# Reshaping a Minibinder Interface on TolA, One Mutant at a Time

The target is the cell envelope integrity protein TolA from Serratia entomophila; the sequence used here may be a single domain of it. TolA belongs to the Tol-Pal system, which helps Gram-negative bacteria keep their outer envelope intact.

Target sequence: MSVIMQAIQSHMSEPERFSGKTCDLKINLDREGKVTSVIAVDGDPLLCEAGIKGMKAADIPAPPDEQTYQAFKASIIEFKPL

The binder is a 75-residue minibinder with three helices.

Starting binder sequence: GSERERNDRIEAIFRRMAARLRELLESASPGQRREVEENLSALERAEREFRQTGTPSPSAMSILFNVFFFLARLA

Here is the predicted structure of the unmutated complex.
Amino acid sequence: MSVIMQAIQSHMSEPERFSGKTCDLKINLDREGKVTSVIAVDGDPLLCEAGIKGMKAADIPAPPDEQTYQAFKASIIEFKPL
Amino acid sequence: GSERERNDRIEAIFRRMAARLRELLESASPGQRREVEENLSALERAEREFRQTGTPSPSAMSILFNVFFFLARLA
């Protein structure tokens, strides 16, 4: 189970209803791992809504170095439950 | 320029995380070994896809992000 799905599952009670669905999220992180922006760029509307809420609530560890921060500071990730 | 530098940076991160996962396998408990092996396999596949296409797909970035989070929780 992906780390991102674990964060989102803490926000919702029925994750199996999204089987086979995906959401692409555009995220921005700061050097402390705080999500500074998250928006849906494609995917199932209800899953994307849950994904945005879960990503905003996620406790993401600080990137350990500048290279890692630069890779994650602005990225599009696929959220796919199950 | 800068796009090539970004791609080189991401590739180096894939390799570094794969090396950390292989190191972890040497000390993994039986309960954690399967999860470590699954992360390593996924990461290596995502790296190969990234190198072939030259662009970090949302799926590849999701895998990289998950491995980062997994390793950080163990530290």

The target site combines a helix around Gln67 to Phe72, a proline-rich loop from Asp59 to Asp65, and strand residues that include Asp24, Leu29 and the run Ser75, Ile76, Ile77 and Glu78. Greasy surface therefore lies beside polar and charged groups. The starting binder meets it with helices 1 and 3. On helix 3, Phe65, Phe68 and Phe69 pack against the target's hydrophobic residues, while Pro58 and Ser62 sit near target Glu78. On helix 1, Arg9 and Arg16 reach target Gln67.

Everything below, structures and outcomes alike, is computed rather than measured: the effects are read from predicted structures, judged at the binding interface. Each mutant is built from the current lead and compared with it.

## 1. Arg16Tyr

This substitution on binder helix 1 is predicted to leave binding about as tight as before, so the starting design remains the current lead. Arg16 hydrogen-bonds to target Gln67; Tyr16 has no steady contact with the target. The likely inference is that this polar contact adds little to the predicted binding.

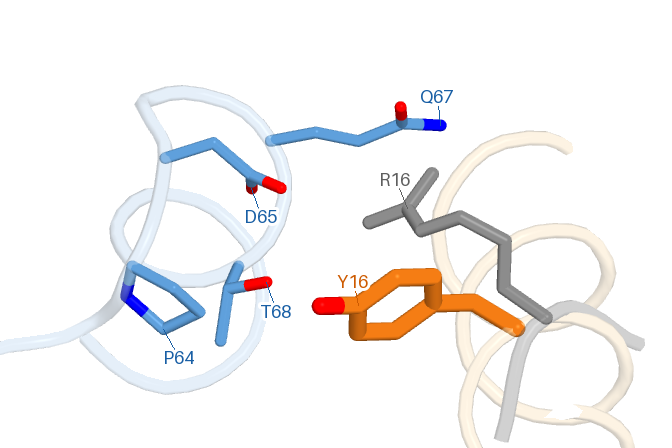
Close-up of Arg16Tyr near target residues Pro64, Asp65, Gln67 and Thr68, with the old side chain in gray, the new one in orange and the target's residues in blue. Each close-up shows one of several predicted models, with close polar atoms joined by dashes; the text follows the consensus of the predictions, so the two can differ.

## 2. Phe68Trp

On binder helix 3, this mutant is predicted to bind more tightly, and it becomes the current lead. Phe68 packs against target Pro61, Pro63, Pro64 and Phe72. Trp68 keeps all four and adds Leu29, Ile60, Ala62 and Thr68 of the target, although binder Phe65 gives up its own contact with Leu29. A larger aromatic surface probably suits this broad, mostly hydrophobic patch.

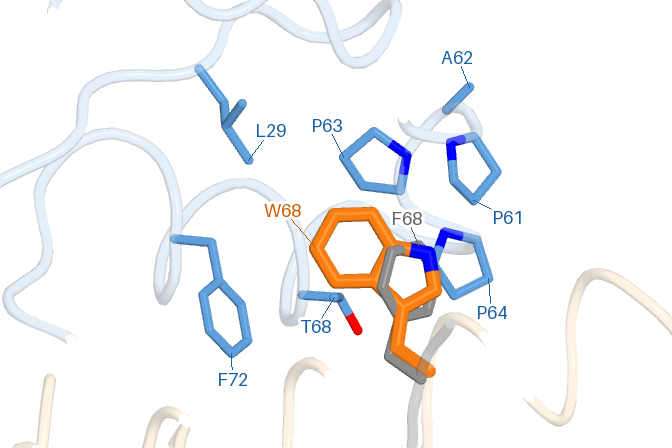
Close-up of Phe68Trp beside target residues Leu29, Pro61, Ala62, Pro63, Pro64, Thr68 and Phe72.

## 3. Arg9Gln/Met61Ile

This double mutant, with one change on helix 1 and one on helix 3, is predicted to bind more weakly; the current lead stays. Arg9 packs against target Gln67, Gln70 and Ala71, whereas Gln9 only grazes the last two. Ile61 keeps Met61's contact with target Phe72 and adds Ile77, but binder Phe65 loses Ile60. The shorter side chain at position 9 may cost useful packing, though the pair cannot show which substitution does the harm.

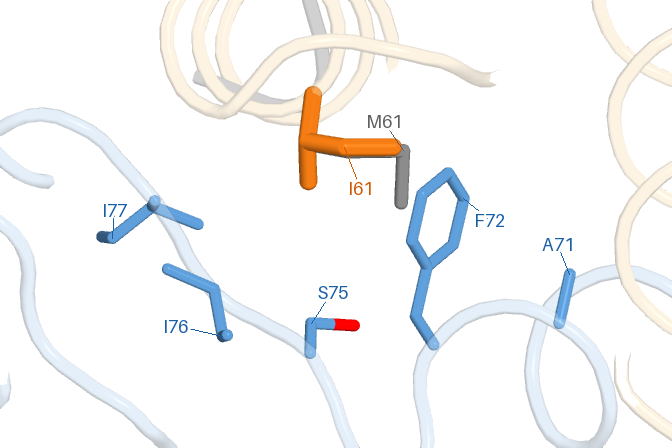
Close-up of Met61Ile with target residues Ala71, Phe72, Ser75, Ile76 and Ile77.

## 4. Ile13Phe

Here a helix 1 substitution is expected to hurt binding, and the current lead is kept. Ile13 packs against target Gln67 and Thr68. Phe13 holds on to Thr68 and gains Phe72, but loses Gln67. Around it, binder Arg9 lets go of target Ala71, and both Phe65 and Trp68 let go of Ile60. The bulkier ring may disturb its neighbors more than its new contact repays.

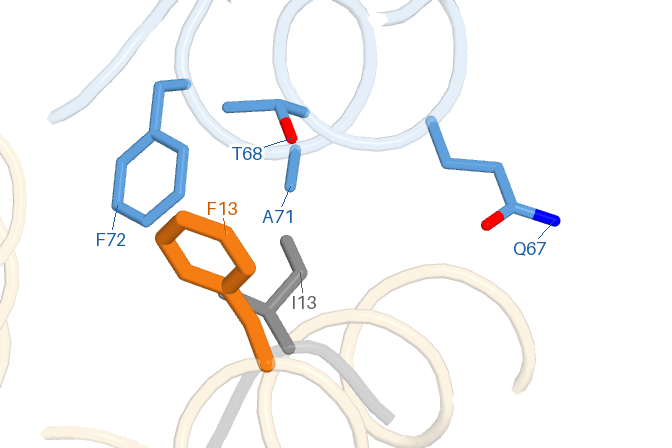
Close-up of Ile13Phe with target residues Gln67, Thr68, Ala71 and Phe72.

## 5. Ile13Val/Arg16Lys

With these two helix 1 substitutions, predicted binding is about the same, so the current lead does not change. Val13 keeps Ile13's contact with target Gln67 but loses Thr68. Lys16 preserves the salt bridge that Arg16 makes with target Asp65 in the current lead. Nearby, binder Ile10 gains target Ala71 while Arg9 loses both Gln67 and Ala71. Both substitutions are conservative, one keeping a greasy side chain and the other a positive charge, which may be why so little changes overall.

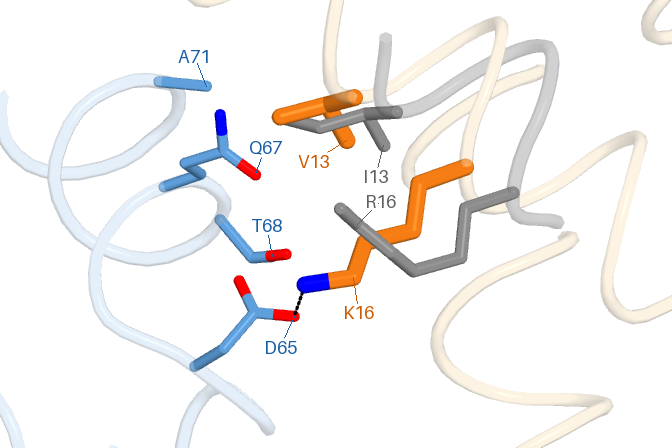
Close-up of Ile13Val/Arg16Lys with target residues Asp65, Gln67, Thr68 and Ala71.

## 6. Phe69Asn

This helix 3 mutant is predicted to bind more tightly and becomes the current lead. Phe69 packs against target Val3, Ile4 and Pro61; Asn69 keeps only Pro61. Elsewhere, binder Arg6 loses a hydrogen bond to the backbone of target Ala71. The contacts shrink, so they do not explain the gain. All that can be inferred is that this position does not need a large aromatic side chain.

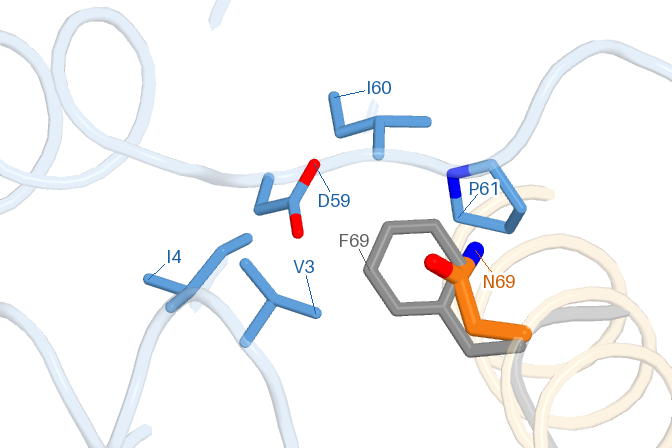
Close-up of Phe69Asn with target residues Val3, Ile4, Asp59, Ile60 and Pro61.

## 7. Ala12Arg/Met61Phe

Pairing a helix 1 change with a helix 3 change gives a mutant predicted to bind about as tightly as the current lead, which stays in place. Ala12 has no steady contact with the target, while Arg12 hydrogen-bonds to target Gln67. Phe61 keeps Met61's packing on target Phe72 and adds Ala71 and Ser75. More contacts, then, bring no predicted benefit here, and the contacts do not say why.

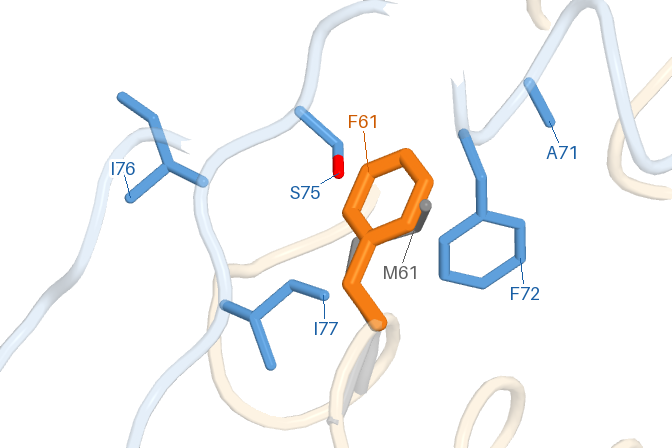
Close-up of Met61Phe with target residues Ala71, Phe72, Ser75, Ile76 and Ile77.

## 8. Arg9Tyr/Phe65Asn

This double mutant spans helices 1 and 3, and it is predicted to bind far more weakly; the current lead stands. Arg9 packs against target Gln67, Gln70 and Ala71, and Phe65 packs against target Ile60, Phe72 and Ile77. The model cannot place either replacement reliably, so no new contacts can be read. Putting polar Asn where Phe65 meets hydrophobic residues is a plausible cause, but the two effects are not separated.

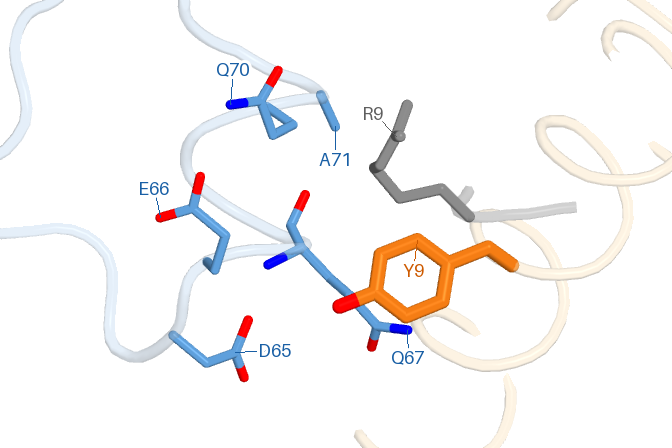
Close-up of Arg9Tyr, with the variant laid onto the earlier design's pose, near target residues Asp65, Glu66, Gln67, Gln70 and Ala71.

## 9. Arg16Glu

Reversing the charge at this helix 1 position is predicted to make no real difference, and the current lead is retained. Arg16 forms a salt bridge with target Asp65; Glu16, carrying the same negative charge as Asp65, has no steady contact. Binder Arg6 gains a hydrogen bond to the backbone of target Ala71. As with Tyr and Lys, the result suggests that position 16 contributes little to predicted binding.

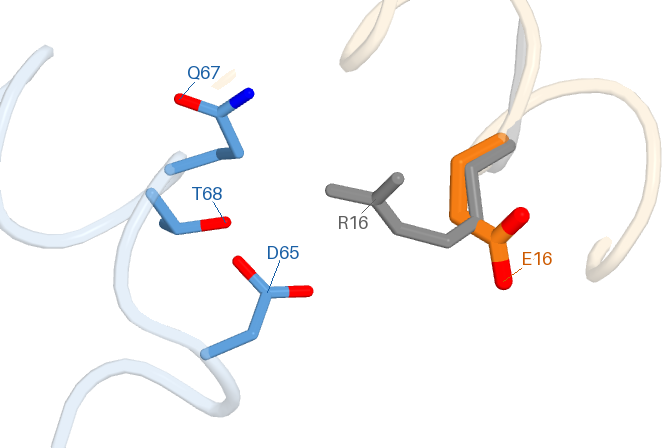
Close-up of Arg16Glu with target residues Asp65, Gln67 and Thr68.

## 10. Met17Phe/Pro58Ser

Together, these substitutions on helices 1 and 3 are predicted to make the binder hold more tightly, and the double mutant becomes the current lead. Met17 only skims target Pro64 and Thr68, while Phe17 packs against Pro64. Ser58 keeps Pro58's backbone-to-backbone hydrogen bond with target Glu78 and its packing on Ile76, Ile77 and Glu78. It also gains a hydrogen bond to target Asp24, in place of Pro58's packing there. Either change could help; the pair does not reveal their shares.

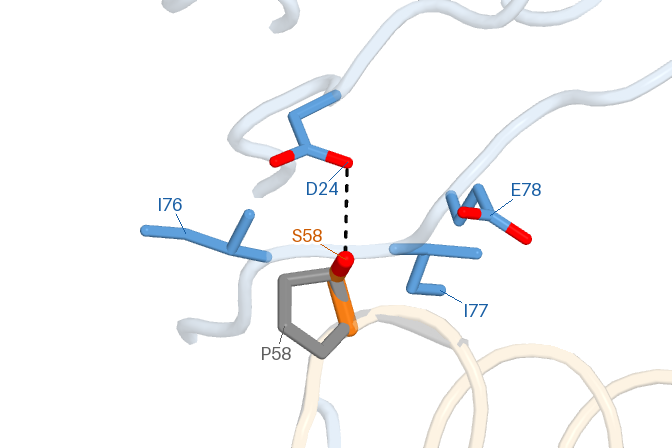
Close-up of Pro58Ser with target residues Asp24, Ile76, Ile77 and Glu78.

## 11. Ser62Ala

Removing this helix 3 hydroxyl is predicted to leave binding much the same, so the current lead holds. Ser62 hydrogen-bonds to the backbone of target Glu78 and packs against that residue; Ala62 keeps only the packing. Binder Trp68 gains a hydrogen bond to the backbone of the target's own Ala62. The hydrogen bond lost from binder position 62 is probably worth little by itself.

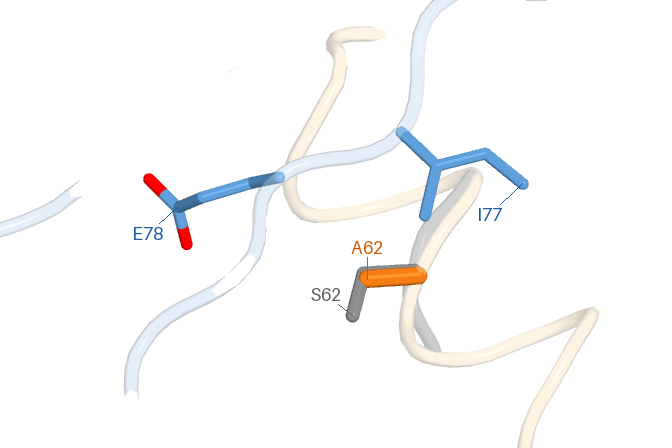
Close-up of Ser62Ala with target residues Ile77 and Glu78.

## 12. Phe65Met/Asn66Leu

These neighboring helix 3 substitutions are expected to hurt binding, and the current lead remains. Met65 keeps Phe65's contacts with target Ile4, Phe72 and Ile77 but loses Ile60. Leu66 packs on target Ser2, which Asn66 merely brushes. Binder Trp68 gains hydrogen bonds to the backbones of target Pro61 and Ala62, while Ser62 loses its bond to the Glu78 backbone and Asn69 loses Val3. Losing the aromatic ring at position 65 may matter, but Leu66 could also contribute.

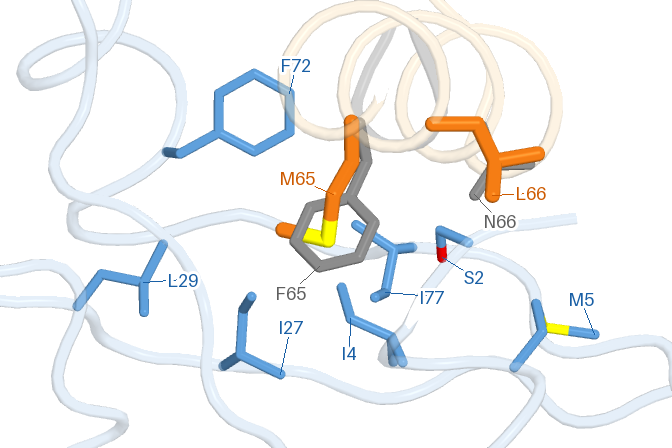
Close-up of Phe65Met/Asn66Leu with target residues Ser2, Ile4, Met5, Ile27, Leu29, Phe72 and Ile77.

## 13. Phe65Tyr/Arg73Asn

Another helix 3 pair, this mutant is predicted to bind far more weakly, leaving the current lead in place. Tyr65 retains target Ile4, Ile60 and Phe72 and gains Leu29, but loses Ile77. Arg73 has no steady target contact, and Asn73 just touches Val3. Two hydrogen bonds to target backbone appear as well, from binder Arg6 to Ala71 and from Trp68 to Ala62. Tyr's added hydroxyl may fit poorly among hydrophobic residues, though the contacts alone do not account for so large a drop.

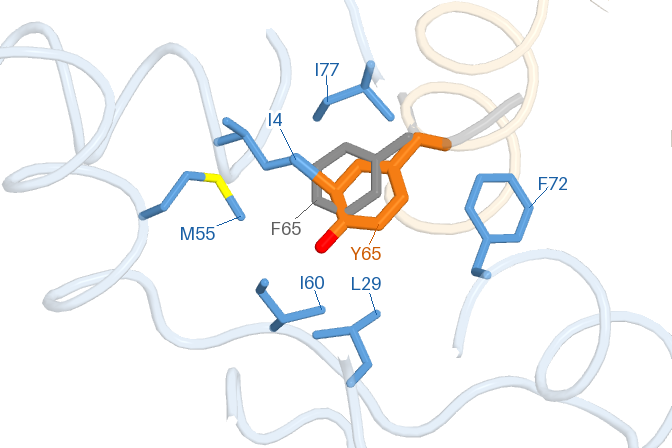
Close-up of Phe65Tyr with target residues Ile4, Leu29, Met55, Ile60, Phe72 and Ile77.

## 14. Leu64Tyr/Trp68Val

Changing both of these helix 3 residues is predicted to weaken binding greatly, and the current lead stays. Leu64 packs against target Phe72, and Trp68 covers target residues from Leu29 through the proline-rich loop to Phe72. Neither new side chain is placed with confidence. Val is much smaller than Trp and has no aromatic ring, so it probably cannot cover the same patch, but this pair leaves Tyr64's share open.

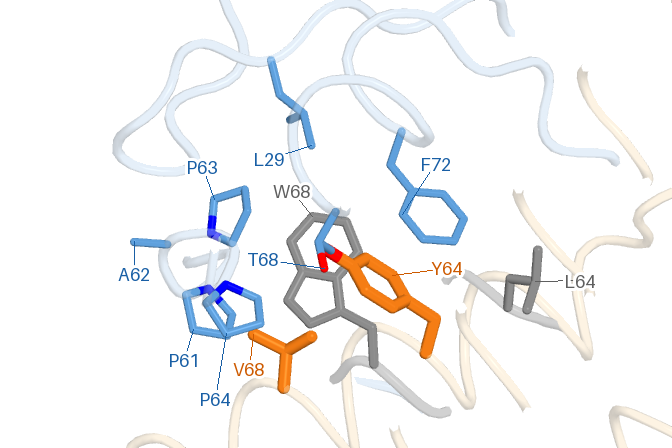
Close-up of Leu64Tyr/Trp68Val with target residues Leu29, Pro61, Ala62, Pro63, Pro64, Thr68 and Phe72.

## 15. Glu47Arg/Ser59Tyr

This mutant, changed on helices 2 and 3, is predicted to bind more tightly and becomes the current lead. Neither Glu47 nor Arg47 contacts the target steadily, and position 59 barely meets target Glu78 with either Ser or Tyr. Binder Phe65 gains target Val3, while Ser62 loses its hydrogen bond to the Glu78 backbone. These small shifts do not explain the improvement, and the effects of the two substitutions cannot be told apart.

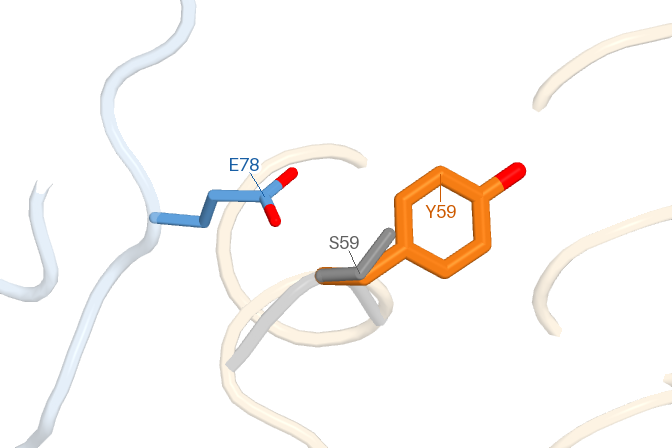
Close-up of Ser59Tyr with target residue Glu78.

## 16. Arg16Asn

Back on helix 1, this substitution is predicted to bind about as tightly as the current lead, which is kept. Arg16 packs against target Asp65 and forms a salt bridge with it; the shorter, neutral Asn16 hardly meets it. The salt bridge again appears to add little to predicted binding.

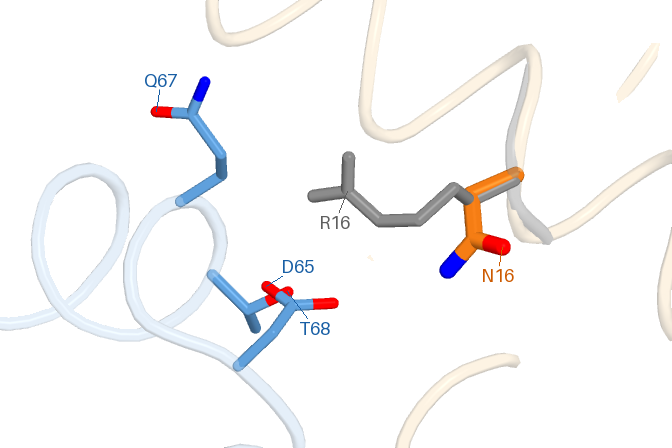
Close-up of Arg16Asn with target residues Asp65, Gln67 and Thr68.

## 17. Phe65His

This single helix 3 substitution is predicted to weaken binding severely, so the current lead is unchanged. Phe65 packs against target Val3, Met55, Ile60, Phe72 and Ile77, whereas the model finds no dependable position for His65. His is aromatic too, but more polar, which probably suits these hydrophobic surroundings badly. Because no other residue is substituted, the predicted loss belongs to position 65.

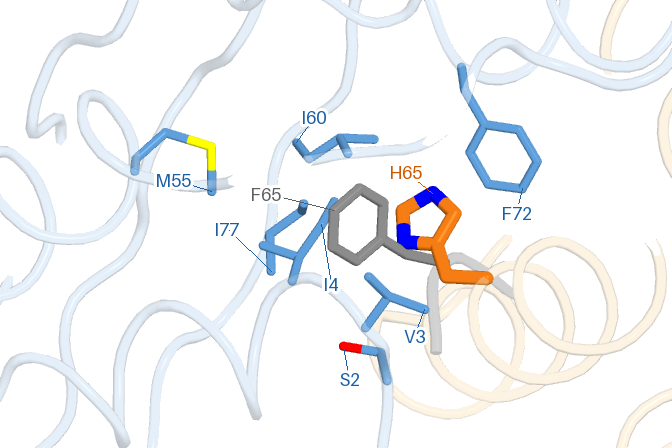
Close-up of Phe65His with target residues Ser2, Val3, Ile4, Met55, Ile60, Phe72 and Ile77.

## 18. Asn66Ser

Next door on helix 3, this mutant is predicted to match the current lead, which remains. Asn66 packs against target Ser2, and the smaller Ser66 only just reaches it. Binder Phe65 gains target Ile4 but loses Val3 and Met55. Contact with Ser2 is probably a minor part of the interface.

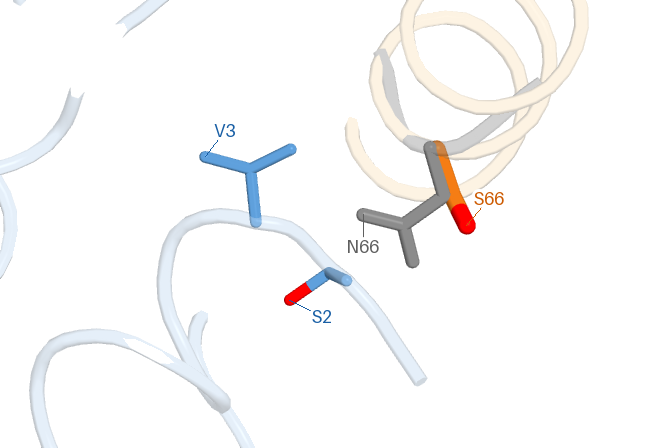
Close-up of Asn66Ser with target residues Ser2 and Val3.

## 19. Leu64Tyr

Tested alone on helix 3, this substitution is expected to hurt binding, and the current lead is kept. Tyr64 still packs against target Phe72, as Leu64 does, but binder Phe17 loses its contact with target Pro64. The larger, more polar side chain may fit less well here. Tyr64 alone is predicted to do less damage than it does alongside Trp68Val, which suggests, across slightly different leads, that losing Trp68 also hurts.

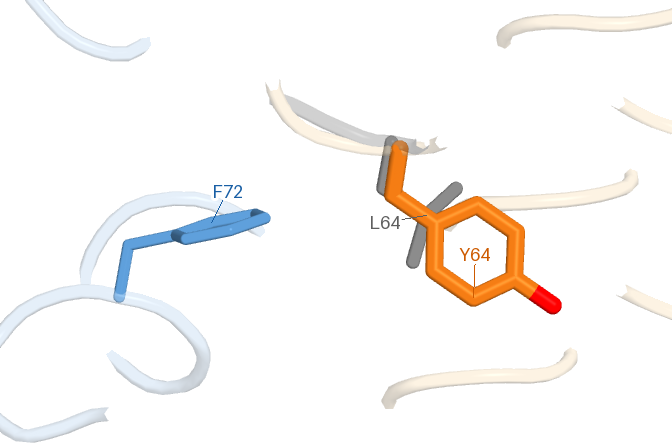
Close-up of Leu64Tyr with target residue Phe72.

## The final design

The lead after the last comparison is the Glu47Arg/Ser59Tyr mutant, which also carries Phe68Trp, Phe69Asn, Met17Phe and Pro58Ser. It is predicted to bind far more tightly than the starting design.

Final binder sequence: GSERERNDRIEAIFRRFAARLRELLESASPGQRREVEENLSALERARREFRQTGTPSSYAMSILFNVWNFLARLA

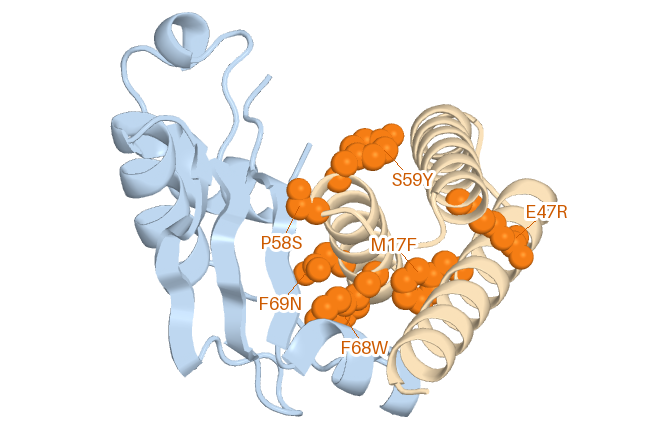
The whole final complex, with the target in pale blue, the binder in pale orange and the side chains that differ from the start as orange spheres.

## What this target wants from a binder

The predictions favor a hydrophobic, aromatic core on helix 3. Position 65 calls for Phe, which sits among target Val3, Met55, Ile60, Phe72 and Ile77. His alone is predicted to be very damaging there, and the mutants carrying Asn, Tyr or Met also fall behind, though each has a second change. Position 68 favors Trp, whose broad surface covers the proline-rich loop and Phe72. Leu is preferred to Tyr at position 64.

At the edges, the needs differ. Asn is favored over Phe at position 69, for reasons the contacts leave unclear. Ser58 and Phe17 are favored as a pair, as are Arg47 and Tyr59, so no single member has earned the credit. On helix 1, Ile13 is better not enlarged to Phe. Arg9 packs well against the target's helix, but its value remains uncertain because it was only changed alongside other residues.

Some positions are forgiving. Position 16 accepts Tyr, Glu or Asn with little predicted change, and Lys when paired with Val13, so the salt bridge to target Asp65 looks dispensable. Ser62 can become Ala, and Asn66 can become Ser, at little predicted cost. What the predictions advise against is placing polar groups at position 65, shrinking Trp68, or counting contacts as though each new one must improve binding.